Q: A cysteine sits in a loop beside a mostly helical site on a bacterial TusA-related sulfurtransferase, the target of this nanobody design.

The target is: MSNSCDADYFLDITSDVCPITFVKTKLKLEKMQVGETLSVRLKGEEPRRNVPESVQELGHLILKLEPEVIAEGVSVFHLLIQKKG

The starting binder is: QVQLQESGGGLVQAGGSLRLSCAASGSTEHIVAMGWYRQAPGKLRELVAAIISNGETDYADSVKGRFTISRDNAKNTVYLQMNSLKAEDTAVYYCNADSFYNYRSSDYWGQGTQVTVSS

Folding the sequences together gives this model.
């Protein structure tokens, strides 16, 4: 089950590829208030590395990045972001 | 380098309509999203509407149902159709383009066009 219950907003980008993964995340954050949280469900090594890095470059906080299941070969992750000013 | 030119702003009465245009020129091949932000005096700039290279659109809650973003790919131009305008829509509207290349994102901004909604 996703970690969306721990966040104010949820975004699923598992069907997207770079750069759409980043663009959708940025646009979601642009609609949020400072201090609110966003849980992003993402899939694959590229987005797992690059989406958090890009979000940090925008000045937001990465609170968690966790696999959706605790198992070998997991490709789906949940990224928890806190919007900063 | 991307240059953005807005047009279509002006003075309009509440309930009226305006259409903003933003033409992109220069190195446009890596633009992955275009959109509109607005800023009223003393307020933070806020996203109004965006259109992504895959055709998906996104809107601020305050404008849903009243504003429509569209794009003419042949002209690298986006439009914002603003209907049922309210005094709260008064702001400078800025065109924005996101360019993404080699895992680097760049934002480009127009100079802004004033929209004033009078009662």

How do they meet?

A: Structures and binding changes alike are computed here, not measured. With each chain numbered sequentially, rather than by an antibody scheme, that cysteine is the target's C18. The binder's CDR3 lies against it and nearby P19 and F22, while CDR2 meets the target's V23, K24, L27 and K31. Each mutant is built on and compared with the reference, the best design so far.

Q: Is the E56→Y/Y59→W mutant a better binder?

A: No, it is predicted to be poorer. In CDR2, Y56 escapes the like charge of the target's D16 but trades a salt bridge with K24 for packing, possibly a bad exchange. W59 keeps the backbone hydrogen bond to the target's K31.

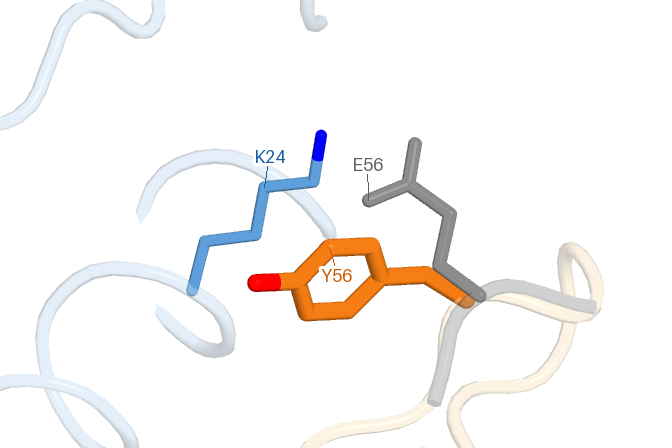
E56→Y beside K24, with the old side chain gray, the new one orange and target residues blue. In every panel, a dashed line is a polar contact in that particular model; the text follows the consensus of the predictions, so the two can differ.

Q: Does N54→E/F100→W make a better or a worse binder?

A: A worse one, by prediction. CDR2's N54 only grazes the target; E54 packs against its I20 but brings negative charge near D16, which may be the cost. In CDR3, W100 keeps phenylalanine's contacts with the target's C18, P19 and F22.

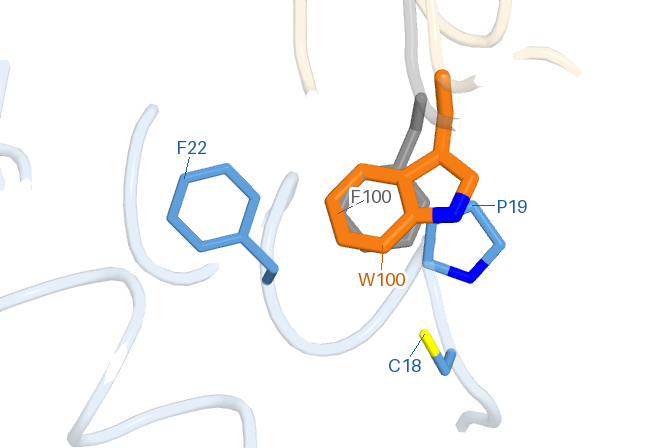
F100→W with the target's C18, P19 and F22.

Q: Does I52→L/F100→Y leave binding unchanged?

A: No, predicted binding goes up, and this becomes the reference. CDR2's L52 adds the target's I20 and K24 to isoleucine's contacts with V23 and L27. Y100 leaves C18 but packs and hydrogen-bonds with the target's S54, as its hydroxyl permits. Either substitution could be responsible.

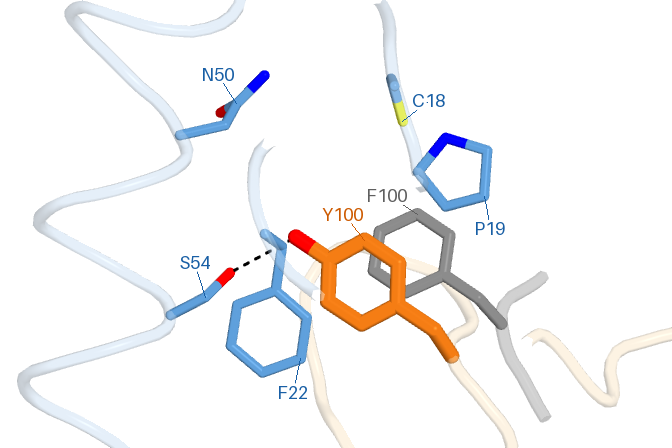
F100→Y with the target's C18, P19, F22, N50 and S54.

Q: Does R104→G enhance binding?

A: No, it sharply reduces predicted binding. This CDR3 arginine forms a salt bridge with the target's E57, whereas glycine makes no lasting contact. Glycine may also loosen the loop, as the binder's D98 and Y100 lose some packing.

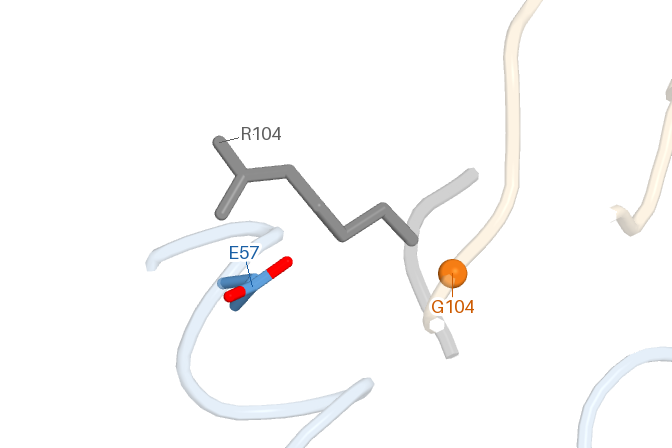
R104→G beside the target's E57.

Q: Would N54→H/Y100→E compromise the binder's hold?

A: Yes, severely in the prediction. The model cannot place this mutant reliably, so its contacts are unknown. Replacing a ring with a charge against the target's nonpolar P19 and F22 is a plausible cause, though N54's contact with the target's I20 is also at stake.

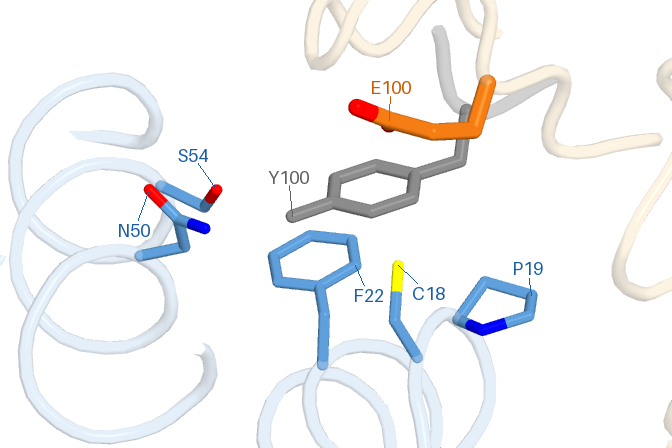
Y100→E laid onto the earlier pose, with the target's C18, P19, F22, N50 and S54.

Q: Is Y103→I/R104→L a better binder?

A: No, it is predicted to be far poorer. In CDR3, I103 gives up tyrosine's hydrogen bonds to the target's N50 and S54. L104 rests against the target's E57 but cannot pair with its charge, again suggesting that the salt bridge matters.

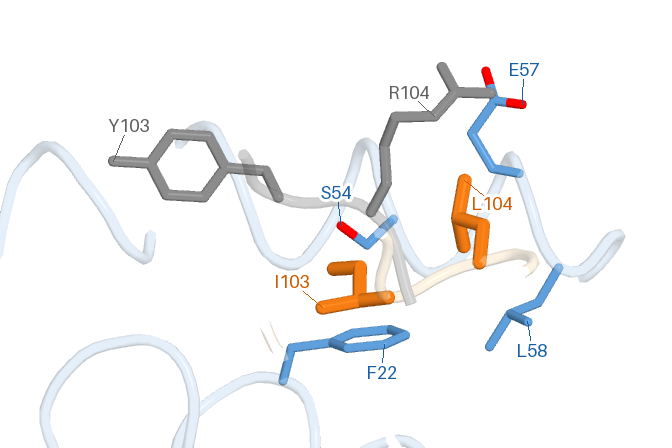
Y103→I/R104→L, the old binder laid onto the new pose, with the target's F22, S54, E57 and L58.

Q: Does D98→L make a better or a worse binder?

A: A better one in the model, and it is carried forward. This CDR3 position loses its salt bridge to the target's K26, but leucine still packs there and also reaches V23. Nonpolar contact seems worth more here, perhaps because the binder's D107 already pairs with K26.

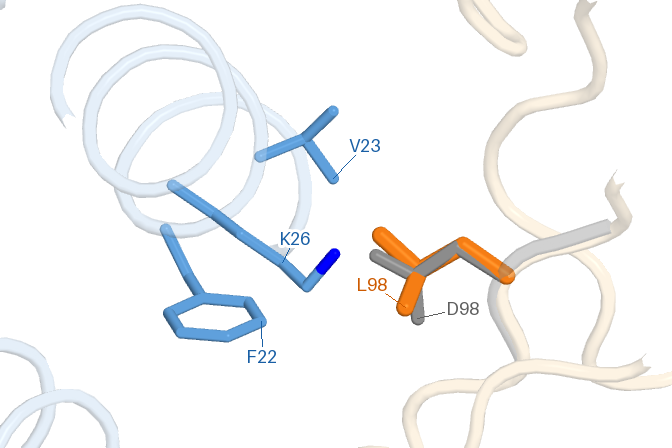
D98→L with the target's F22, V23 and K26.

Q: Does Y100→I leave binding unchanged?

A: No, computed binding goes down. Isoleucine keeps the target's P19 and F22 but loses S54, and the binder's Y103 loses its backbone hydrogen bond to that serine. A large ring probably fills this space better.

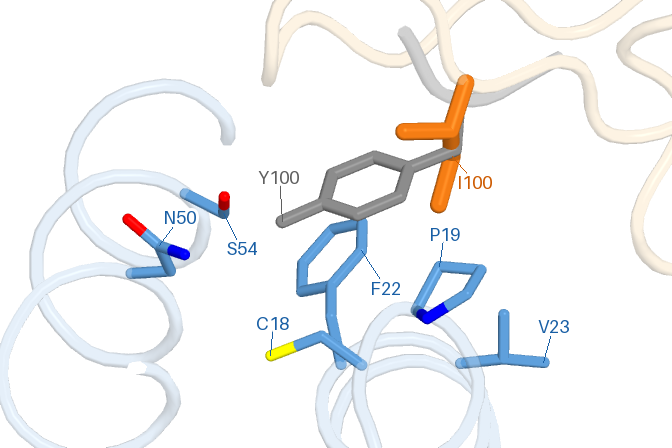
Y100→I with the target's C18, P19, F22, V23, N50 and S54.

Q: Does A50→S/Y103→E enhance binding?

A: No, it reduces predicted binding. CDR2's A50 packs against the target's L27, which the more polar serine only brushes. E103 keeps tyrosine's contacts with the target's N50 and S54, but adds negative charge near E46 and E53. Either change could hurt.

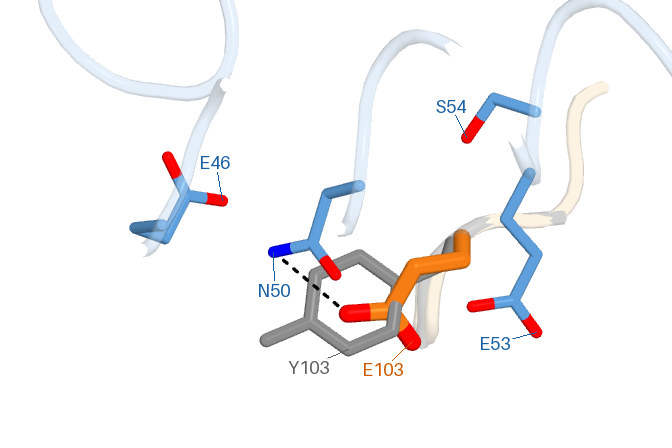
Y103→E with the target's E46, N50, E53 and S54.

Q: Would Y100→V/D107→Y compromise the hold?

A: Yes, the modelled hold is much weaker. The small V100 keeps the target's P19 but loses F22 and S54. In CDR3, Y107 touches the target's K26 without aspartate's salt bridge. Both losses may contribute.

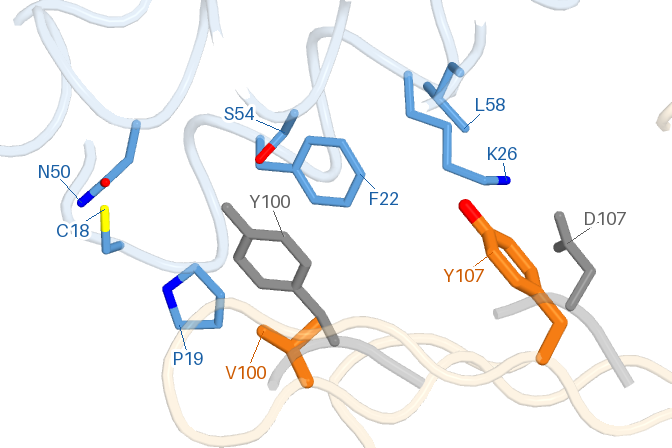
Y100→V/D107→Y with the target's C18, P19, F22, K26, N50, S54 and L58.

Q: Is V32→L/S53→G a better binder?

A: No, a far poorer one by prediction. CDR1's L32 meets the target's P19 and V23 just as valine does, and CDR2's G53 loses only a faint touch on the target's P19 and I20. The contacts don't explain so large a drop.

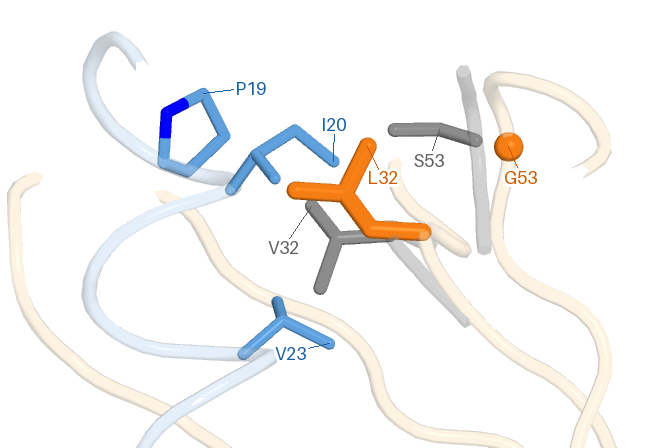
V32→L/S53→G with the target's P19, I20 and V23.

Q: Does L52→I/L98→F make a better or a worse binder?

A: A worse one, in the model. I52 keeps leucine's partners. F98 adds the target's F22, but the binder's S105 loses that contact, and Y100 and Y103 lose theirs with the target's S54. The ring may crowd CDR3.

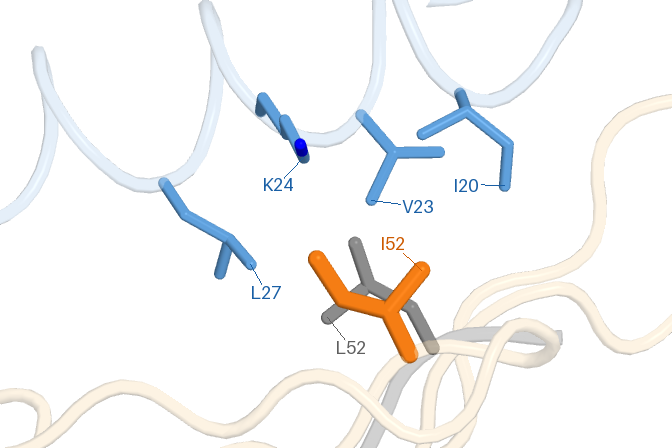
L52→I with the target's I20, V23, K24 and L27.

Q: Does S99→T/Y100→W leave binding unchanged?

A: Yes, predicted binding is about the same, so the reference stays. CDR3 position 99 makes no stable contact either way. W100 keeps the target's P19 and F22 and exchanges S54 for C18, suggesting that a large ring can compensate for the missing hydrogen bond.

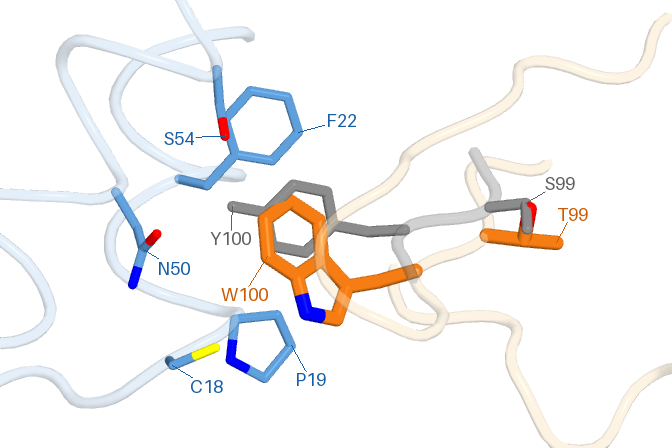
S99→T/Y100→W with the target's C18, P19, F22, N50 and S54.

Q: Does Y59→L enhance binding?

A: No, computed binding is essentially unaltered. This position hydrogen-bonds to the target's K31 through the backbone, which leucine does equally well, so the ring seems dispensable.

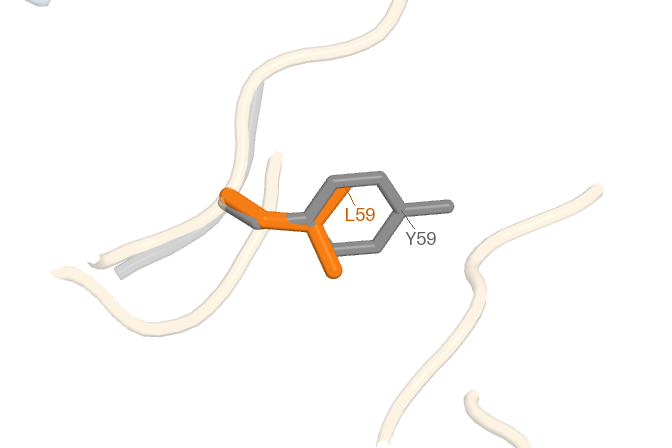
Y59→L, with no target residue close enough to draw.

Q: Would L98→F alone compromise the hold?

A: Yes, the predicted hold weakens. Phenylalanine again gains the target's F22 while its CDR3 neighbours lose the same contacts with F22 and S54. Those losses therefore need no change at position 52, which supports the idea of crowding.

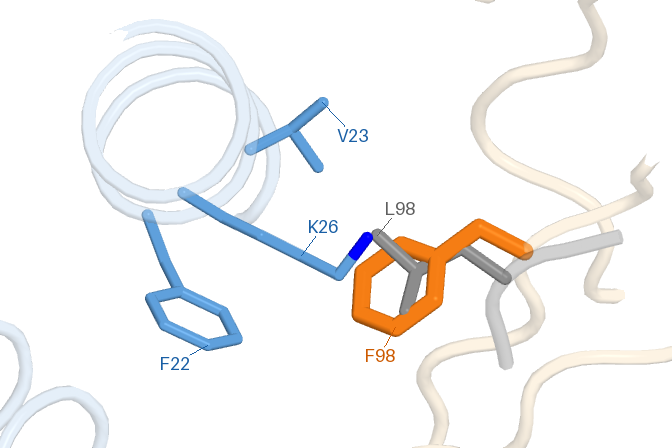
L98→F with the target's F22, V23 and K26.

Q: Is Y103→S a better binder?

A: No, the two are predicted to be on par. Serine drops the hydrogen bonds to the target's N50 and S54 and touches E53 instead. Tyrosine's bonds apparently add little overall.

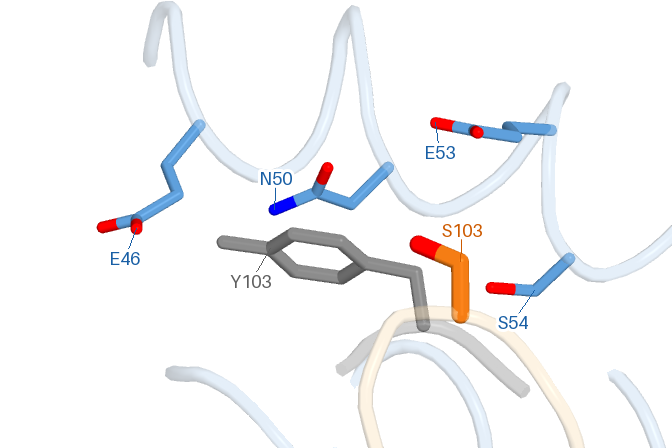
Y103→S with the target's E46, N50, E53 and S54.

Q: Does D58→E/Y103→L make a better or a worse binder?

A: A better one by prediction, and it becomes the reference. CDR2's E58 loses aspartate's salt bridge to the target's K31. L103 gives up the hydrogen bond to the target's N50 but packs against N50 and E53, keeping the backbone bond to S54. That packing may help, though neither substitution is tested alone.

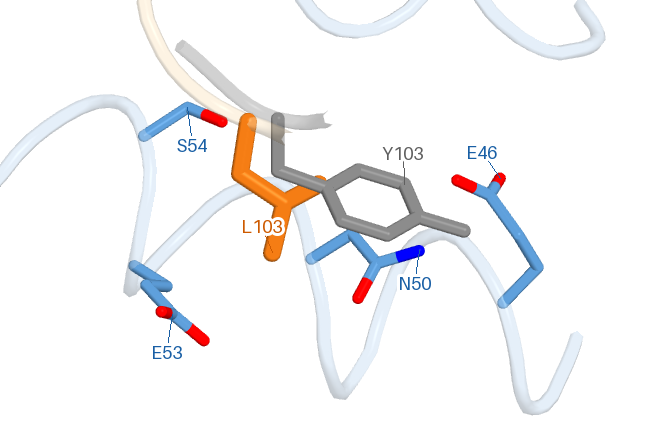
Y103→L with the target's E46, N50, E53 and S54.

Q: Does D107→G leave binding unchanged?

A: No, predicted binding falls steeply. The salt bridge to the target's K26 disappears, the pose shifts, and the binder's V32 and L98 leave the target's V23. The aspartate seems to anchor the binder, despite the target's like-charged E30 nearby.

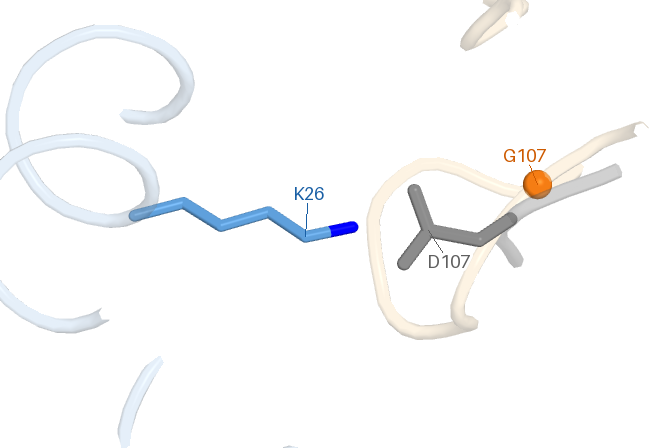
D107→G beside the target's K26.

Q: Does L52→F/N54→W enhance binding?

A: No, it reduces modelled binding. F52 trades the target's I20 and K24 for L27, while W54 adds V23 to its I20 contact. The binder's E56 loses its salt bridge with the target's K24, so the rings may be too bulky together.

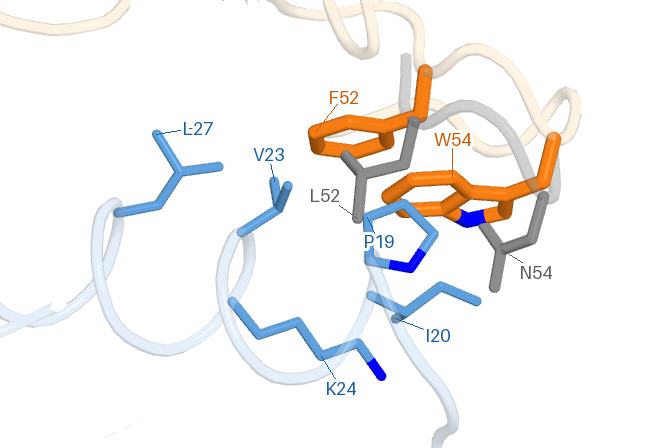
L52→F/N54→W with the target's P19, I20, V23, K24 and L27.

Q: Which design comes out best?

A: The one carrying I52→L/D58→E/D98→L/F100→Y/Y103→L, with a confidently modelled interface and far better predicted binding than the start.

Its sequence is: QVQLQESGGGLVQAGGSLRLSCAASGSTEHIVAMGWYRQAPGKLRELVAAILSNGETEYADSVKGRFTISRDNAKNTVYLQMNSLKAEDTAVYYCNALSYYNLRSSDYWGQGTQVTVSS

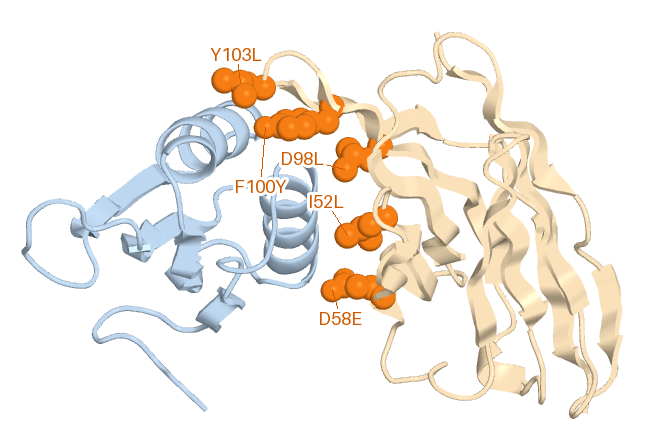
The final complex, target pale blue and binder pale orange, with side chains that differ from the start as orange spheres.

Q: What does this target want from a binder?

A: The predictions favor a nonpolar centre flanked by salt bridges. The binder's V32, L52 and L98 cover the target's helical patch around V23, and a large aromatic at 100, tyrosine or perhaps tryptophan, lies against P19 and F22. Around them, the binder's R104 pairs with the target's E57, and D107 with K26; E56 with K24 is also probably worth keeping. Binder positions 59 and 103 are more tolerant, though the best design has leucine at 103.

The predictions disfavor removing the charged side chains at 104 or 107, phenylalanine at 98 and smaller aliphatic residues at 100. On less certain evidence from paired substitutions, they also disfavor acids at 54 or 100 and bulky rings at both 52 and 54.